The target is a MoaD/ThiS family protein from Clostridia, or possibly one domain of it, and the binder is a 125-residue nanobody.

Target sequence: MDIHVKLYGLLRRYGNENGGITLHMVSGITVQDVLNELKIPKGLYALTVVNGSVVKPETKLEEDKIEIIVYPPVNGG

Starting nanobody: QVQLVESGGGSVQAGGSLRLSCAASGRSVSDFTMAWFRQAPGKERENVAVILLVGGKIYYAESVKGRFTISRDNAKNTVYLQMNSLKPEDTAVYYCAALGYPDGPGPGYYLEYYWGQGTQVTVSS

This is the structural model for those sequences.
């Protein structure tokens, strides 16, 4: 399973120059497991979108190709 | 910087067992998410087992669940893959991988994979 993570706003500092990271993981890993690998504090993100759908952090990733987009809080929060 | 060296590969008949070892040097295996990948001829490299850094959660590919066990010995700085009930389709080069930051998390740092050179596993029917 290939997971491509895009980080927006202030979160881009947890990724590469373009705010993107690619992970290769087994099926069944959760969104929260991915966020933990990136070491993003829970207070710095407000919204996670997986393949175009807003999801909860405990959501399991089971598709062959996954895009995760992580947004910070609107008001800095 | 972490360096990884696999050993324990070889030839075995179907139904047999092998134990792969991944010896790390330079940094501790406890600083990384540790994984085993494999690549069969003509196929893409696939993740078969992982121990996540945070929480120590362990996941397996569906094709190896119940047959393979990943484990870590921090005192020996070594990760293992116990492979039981081996099948001909398990034939591949097996790679140990460490996922982590070269200098730690923060602005301008990248989460990267560090790879061993691989060990061949051949399962004959």
């Amino acid at each position: 399973m290939d997971i491509h993570v895009k980080l927006y706003g202030l979160l881009r500092r947890y990724g590469n120059e373009n705010g993107g990271i690619t992970l290769h993981m087994v099926s069944g890993i959760t969104v929260q497991d991915v966020l933990n690998e990136l070491k993003i504090p829970k207070g710095l993100y407000a919204l996670t979108v997986v393949n175009g759908s807003v999801v909860k952090p405990e959501t399991k990733l089971e598709e062959d190709k996954i895009e995760i987009i992580v947004y910070p809080p609107v008001n800095g929060g | 910087q972490v360096q990884l060296v696999e050993s324990g590969g070889g030839s075995v008949q179907a139904g047999g067992s092998l134990r792969l070892s991944c010896a790390a040097s330079g940094r501790s295996v406890s600083d990384f998410t540790m994984a085993w990948f494999r690549q069969a001829p003509g196929k893409e490299r696939e993740n078969v087992a992982v121990i996540l850094l945070v929480g120590g959660k362990i996941y397996y590919a569906e094709s190896v669940k119940g047959r393979f066990t990943i484990s870590r010995d921090n005192a020996k700085n070594t990760v293992y893959l116990q492979m039981n009930s081996l099948k001909p389709e398990d034939t591949a080069v097996y790679y140990c991988a460490a996922l982590g930051y070269p200098d730690g998390p923060g602005p301008g740092y990248y989460l990267e994979y560090y790879w061993g050179q691989g060990t061949q596993v051949t399962v004959s029917s």

The site on the target takes in a strand from I21 to M25, the loop that follows it, a helix bearing D33, N36, E37 and L38, and the nearby stretch from Y14 to E17. The nanobody meets it mainly with CDR2 and CDR3, helped by CDR1 and the framework. Residues are numbered sequentially along each chain, with no antibody numbering scheme.

Every structure and outcome here is computed, and none has been tested at the bench. Each candidate makes one edit to the working design, the highest-ranked sequence so far, and is compared with it.

## Candidate 1: Y109R

Y109R, in CDR3, is predicted to be neutral. The tyrosine only grazes target G15, and the arginine finds no lasting partner. Elsewhere, binder K57 gains packing against target D33, while binder Y110 and L111 lose their contacts with target G15 and E37, respectively. Position 109 seems to contribute little directly, and the starting sequence remains the working design.

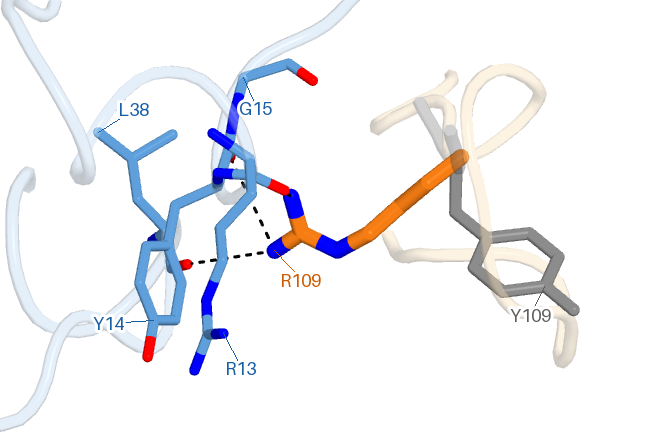
Y109R beside target R13, Y14, G15 and L38, with the old side chain in gray, the new one in orange and target residues in blue. In every panel, a dashed line is a polar contact in that particular model; the text goes by what most predictions agree on, which may be fewer bonds.

## Candidate 2: L52I

The CDR2 edit L52I ranks far lower. The leucine rests against target D33, whereas the isoleucine variant cannot be placed on the target with confidence. The two side chains are isomers, so shape is the likely issue: isoleucine branches right beside the backbone, where there may be little room. The edit is dropped.

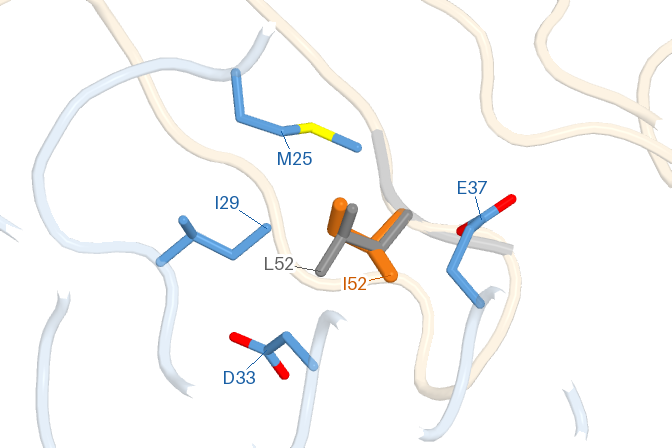
L52I laid onto the earlier design's pose, with target M25, I29, D33 and E37.

## Candidate 3: L111P

In CDR3, L111P is predicted to impair binding. The leucine lies against target I21 and E37. Proline trades these for target L38, and binder L99 loses its contact with target E37 too. The short ring probably cannot fill the space that leucine does, and it also restricts the loop's backbone. L111 stays.

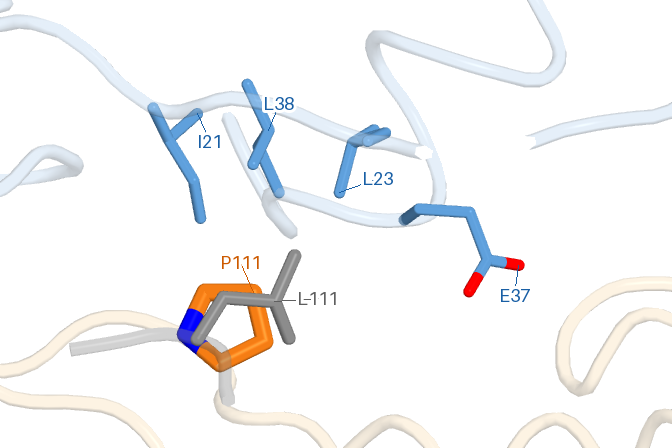
L111P with target I21, L23, E37 and L38.

## Candidate 4: L99M

L99M, near the start of CDR3, is predicted to be strongly deleterious. The leucine sits against target L23 and E37, bridging strand and helix, and with methionine no reliable complex emerges. Methionine is also hydrophobic, but it is longer, unbranched and more flexible, which suggests that this spot depends on leucine's particular shape. The working design is unchanged.

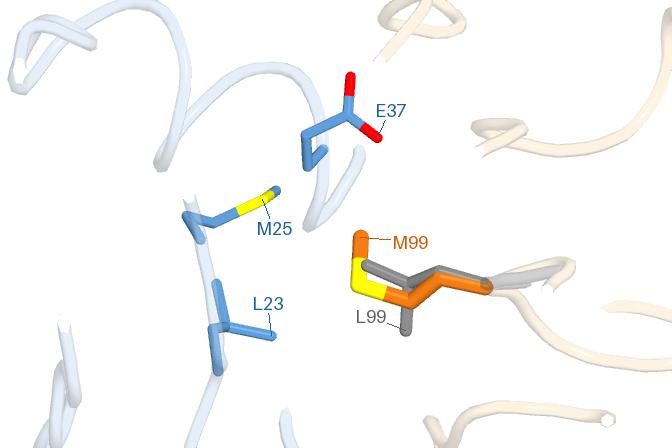
L99M with target L23, M25 and E37.

## Candidate 5: L52F

L52F, back in CDR2, is predicted to improve binding. Where leucine touches only target D33, phenylalanine keeps that contact and also reaches target M25 and I29. The ring plausibly covers a hydrophobic patch that leucine leaves unused. Like leucine, it has no branch beside the backbone, which fits the explanation offered for isoleucine. L52F enters the working design.

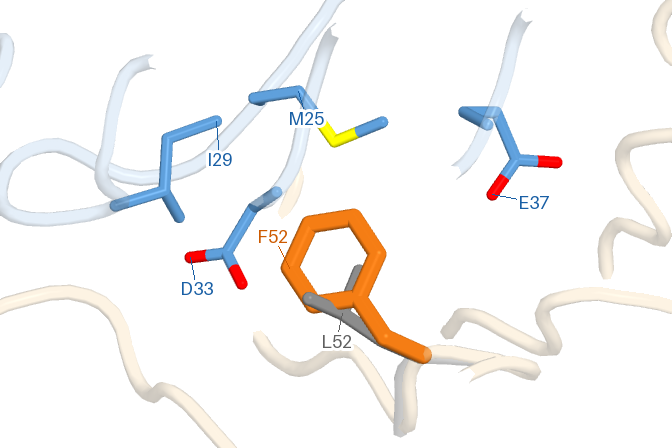
L52F with target M25, I29, D33 and E37.

## Candidate 6: Y113D

With Y113D, late in CDR3, the design ranks much lower. The tyrosine hydrogen-bonds to the backbone of target H24, and the aspartate variant has no dependable binding mode. Aspartate is probably too short to make that bond, and it puts a negative charge where a broad ring lay along the target's strand. The tyrosine is kept.

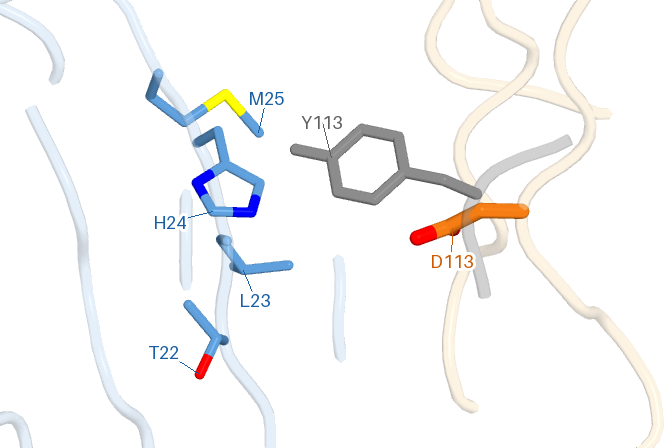
Y113D laid onto the earlier design's pose, with target T22, L23, H24 and M25.

## Candidate 7: Y101R

Y101R, in CDR3, is predicted to be beneficial. The tyrosine hydrogen-bonds to the backbone of target L38 and leans on L38 and K39. Arginine gives up that packing but bonds to the backbones of both target Y14 and L38. Its guanidinium group can donate hydrogen bonds in several directions, which likely lets it bridge these separate parts of the target.

The rest of the loop adjusts as well. Binder L111 gains a backbone hydrogen bond to target N16 and packing against I21, and binder Y113 settles against target H24, although binder Y110 loses target G15. The working design now carries L52F+Y101R.

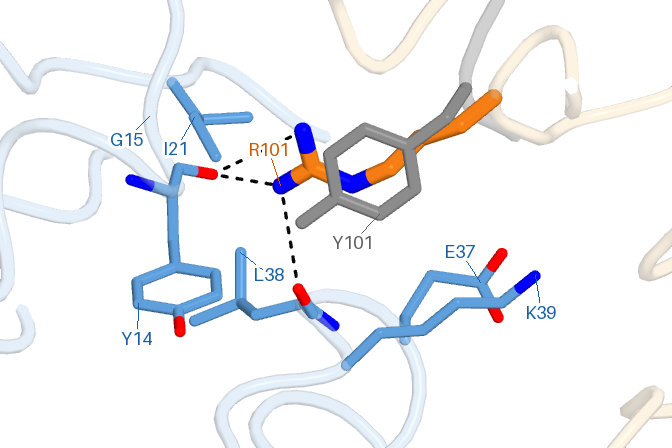
Y101R with target Y14, G15, I21, E37, L38 and K39.

## Candidate 8: L99I

A large drop in rank follows the CDR3 edit L99I. Leucine's contacts with target L23 and E37 give way to a complex too uncertain to interpret. Since methionine fares similarly, hydrophobicity alone appears insufficient here, and even moving the branch by one carbon may spoil the fit. L99 is retained.

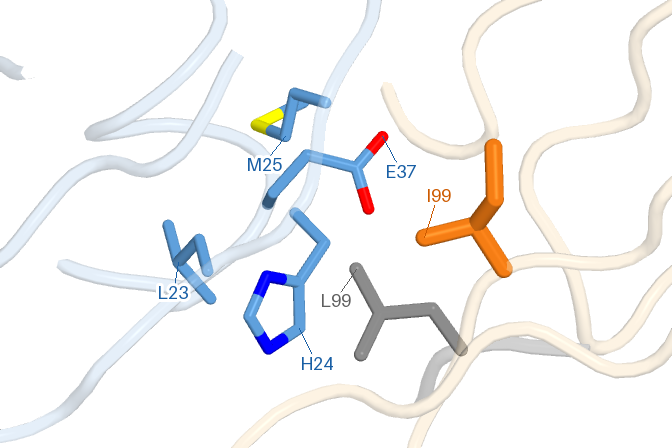
L99I with target L23, H24, M25 and E37.

## Candidate 9: Y110R

Y110R, also in CDR3, ranks about level with the working design. The tyrosine lies against target N16 and E17. Arginine keeps the N16 contact and forms a salt bridge with E17, while binder G108 gains a backbone-to-backbone hydrogen bond with target R13. These additions bring no clear predicted gain, perhaps because a salt bridge on a surface loop competes with water and only offsets the lost ring. The edit is not carried forward.

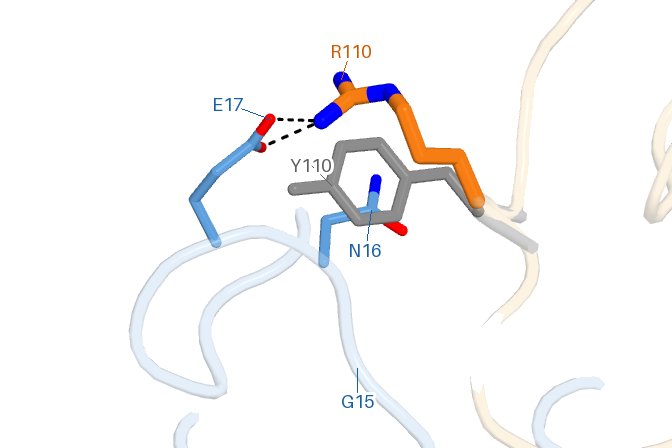
Y110R with target G15, N16 and E17.

## Candidate 10: Y113L

The CDR3 edit Y113L is predicted to impair binding severely. In the current working design, the tyrosine lies along target L23 and H24 and hydrogen-bonds to the H24 backbone. With leucine, the nanobody's placement becomes uncertain. Leucine offers a hydrophobic surface but has neither the flat ring nor the hydroxyl, and either could matter. Y113 stays.

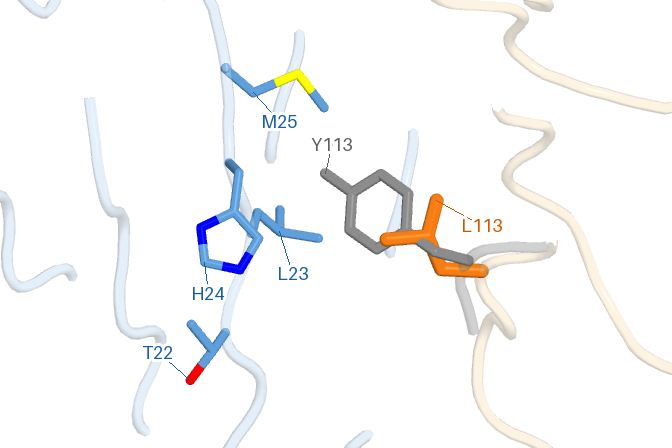
Y113L laid onto the earlier design's pose, with target T22, L23, H24 and M25.

## Candidate 11: Y113I

Y113I, at the same position, ranks far lower and is discarded. No trustworthy pose takes the place of tyrosine's packing and hydrogen bond along target L23 and H24. Aspartate, leucine and isoleucine all lack the reach of a ring tipped with a hydroxyl, which is the simplest reading of their shared result. These variants do not separate the ring's contribution from the hydroxyl's.

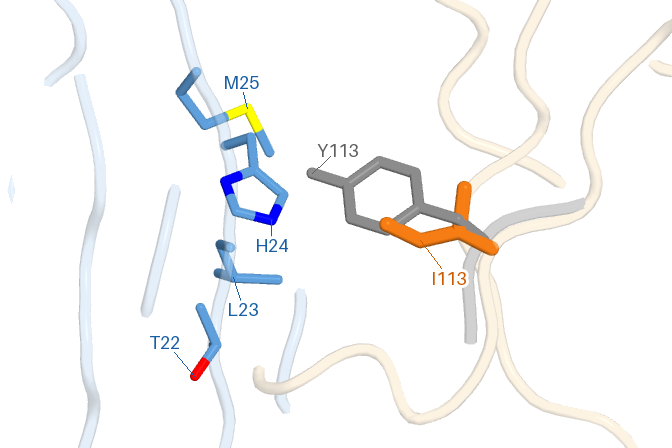
Y113I laid onto the earlier design's pose, with target T22, L23, H24 and M25.

## Candidate 12: V50F

For V50F, in CDR2, the predicted effect is strongly deleterious. The valine makes only glancing contact with target V26, and the phenylalanine variant yields no convincing complex. Losing so slight a contact does not explain the result. The ring may crowd the target or neighboring binder side chains, so a light contact need not mean spare room. The valine is kept.

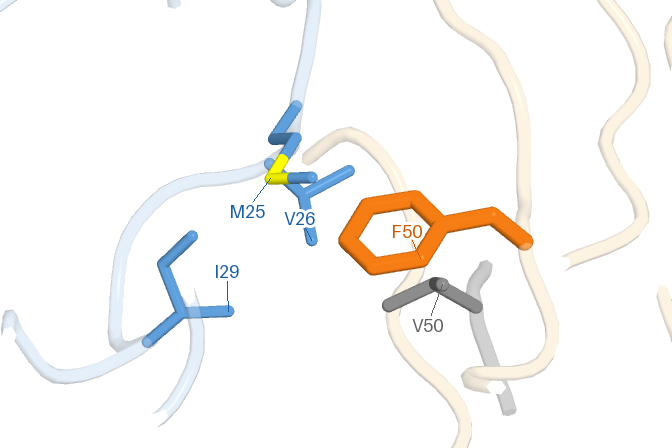
V50F with target M25, V26 and I29.

## Candidate 13: L111I

L111I, in CDR3, falls well below the working design in rank. The leucine fits against target I21 and E37, and its backbone hydrogen-bonds to target N16. With isoleucine the nanobody shifts on the target, residue 111 has no persistent contact, and binder Y113 loses its packing against target H24. Branching beside the backbone may disturb both the side chain's fit and the loop's path. The edit is set aside.

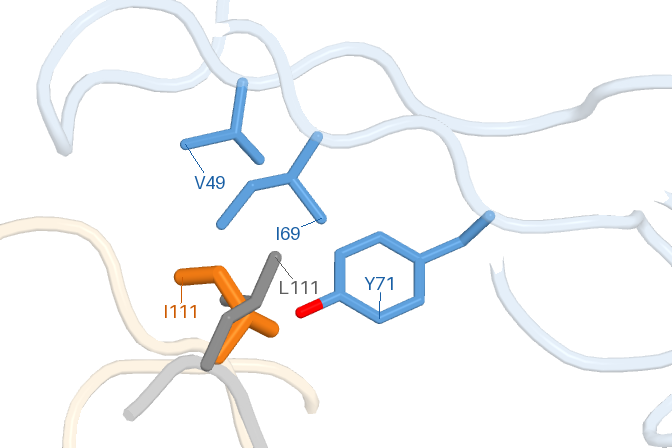
L111I with the old binder laid onto the new pose, showing target V49, I69 and Y71.

## Candidate 14: V54E

The CDR2 edit V54E is predicted to be neutral. Valine and glutamate both rest against target N36, and the new carboxylate picks up no hydrogen bond or salt bridge. That so different a side chain is tolerated suggests a partly exposed position where the charge can stay in water. The working design keeps V54.

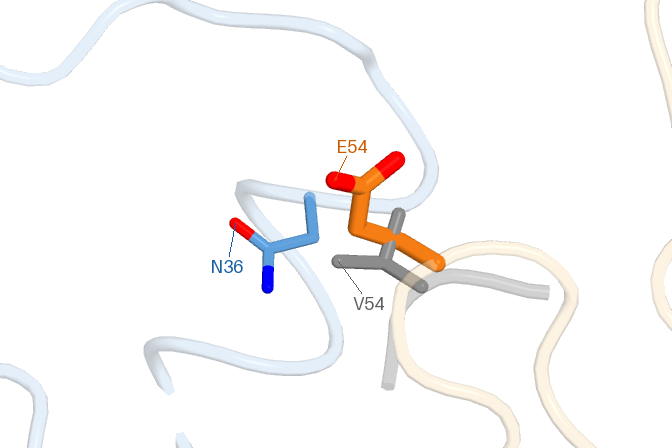
V54E with target N36.

## Candidate 15: L53W

Next door in CDR2, L53W ranks lower. The leucine just brushes target K39, while tryptophan lies properly against it. The contacts therefore do not account for the drop, though the bulky ring might be awkward for the loop to accommodate. More contact with a flexible lysine is not necessarily an advantage, and L53 stays.

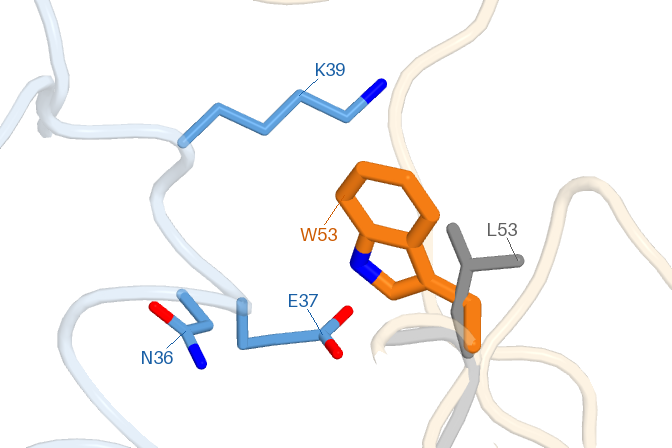
L53W with target N36, E37 and K39.

## Candidate 16: L111W

Binding is predicted to suffer greatly with L111W in CDR3. The leucine sits against target I21 and E37 with its backbone bonded to N16, whereas the tryptophan variant has no well-defined position on the target. The indole is probably too large for a space that suits leucine. The working design is unchanged.

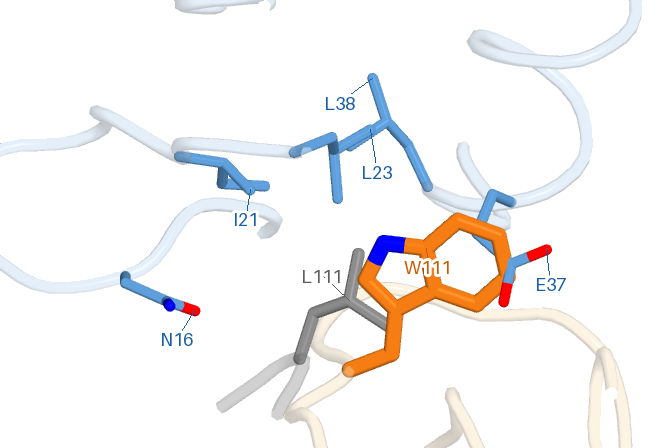
L111W laid onto the earlier design's pose, with target N16, I21, L23, E37 and L38.

## Candidate 17: L111Q

L111Q, at the same CDR3 position, is predicted to be highly deleterious. Glutamine could in principle keep the backbone bond to target N16, but it brings a polar amide to where leucine meets target I21 and E37, and the modelled complex becomes unreliable. Taken with proline, isoleucine and tryptophan, this suggests that the position needs both leucine's shape and its nonpolar character. L111 is retained.

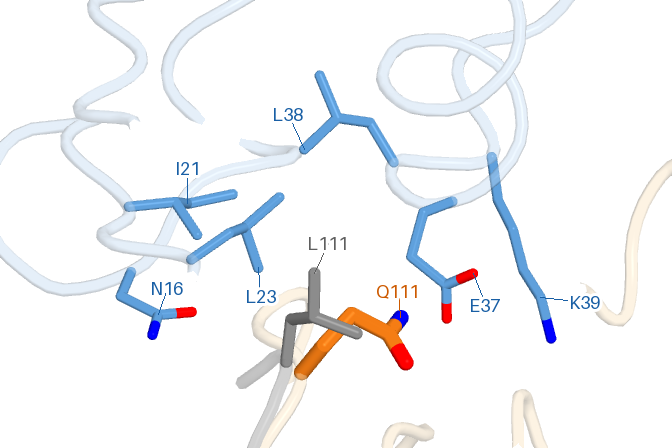
L111Q laid onto the earlier design's pose, with target N16, I21, L23, E37, L38 and K39.

## Candidate 18: K57H

K57H, in CDR2, ranks far lower. The lysine forms a salt bridge with target D33, and with histidine no credible binding mode is found. Histidine is shorter and mostly uncharged at neutral pH, so it probably cannot sustain that pairing. Unlike the bridge to target E17 in candidate 9, this one involves a residue that binder F52 and Y59 also contact, which may make it more important. The lysine stays.

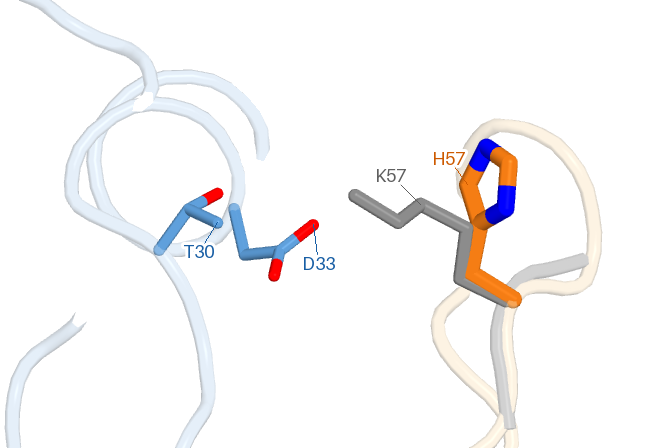
K57H laid onto the earlier design's pose, with target T30 and D33.

## Candidate 19: F52I

The CDR2 edit F52I is predicted to impair binding sharply. Phenylalanine spans target M25, I29 and D33, while isoleucine reaches only D33. Losing the hydrophobic patch is likely part of the cost. However, leucine also touches only D33 and ranks well above isoleucine in candidate 2, so the branch beside the backbone probably matters too. F52 is kept.

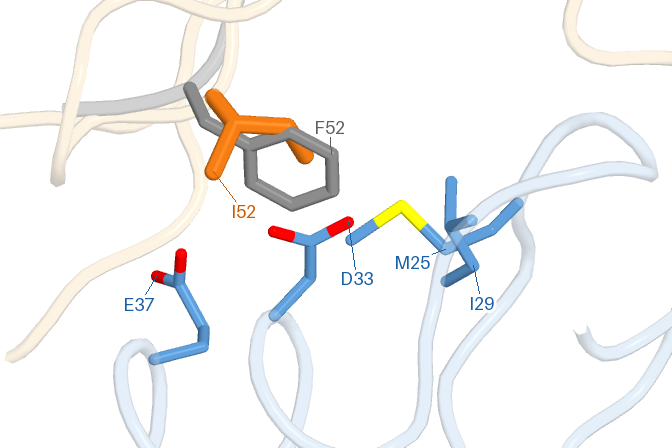
F52I with target M25, I29, D33 and E37.

## The resulting design

The best design overall carries L52F+Y101R. It ranks far higher than the starting nanobody, and its predicted interface is moderately confident.

Final sequence: QVQLVESGGGSVQAGGSLRLSCAASGRSVSDFTMAWFRQAPGKERENVAVIFLVGGKIYYAESVKGRFTISRDNAKNTVYLQMNSLKPEDTAVYYCAALGRPDGPGPGYYLEYYWGQGTQVTVSS

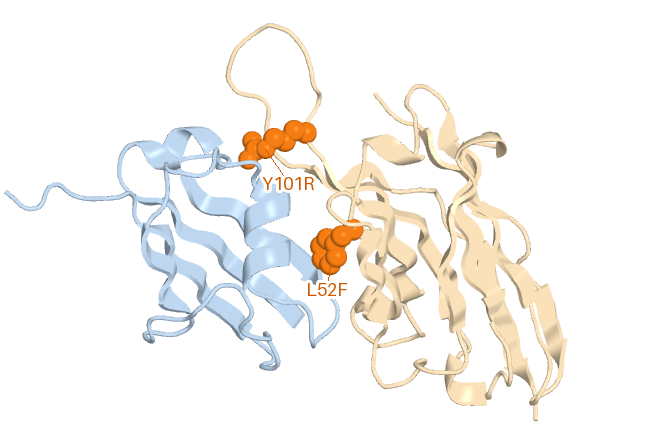
The whole final complex, with the target in pale blue, the binder in pale orange and the side chains that differ from the start as orange spheres.

## What this target wants

On the CDR2 side, the predictions favor phenylalanine at binder position 52, covering target M25, I29 and D33, and lysine at 57, pairing with D33. In CDR3 they favor arginine at 101, bridging the backbones of target Y14 and L38, and tyrosine at 113, lying along target L23 and H24 and bonding to the H24 backbone. Leucine is preferred at both 99, against target L23 and E37, and 111, against target I21 and E37.

Other binder residues support the modelled interface but were never varied. T33 hydrogen-bonds to target E37, F37 meets target H24, N47 engages target M25 and V26, and Y59 covers target V26, G28 and I29 while hydrogen-bonding to D33.

Binder positions 54, 109 and 110 each accept the charged residue tried, without a clear gain. The predictions argue against added bulk at 50, 53 and 111, isoleucine at 52, 99, 111 and 113, histidine at 57, and shorter, nonaromatic side chains at 113. Overall, they favor keeping the closely fitted leucines as they are, and adding side chains that reach an unused hydrophobic patch or link separate stretches of the target's backbone.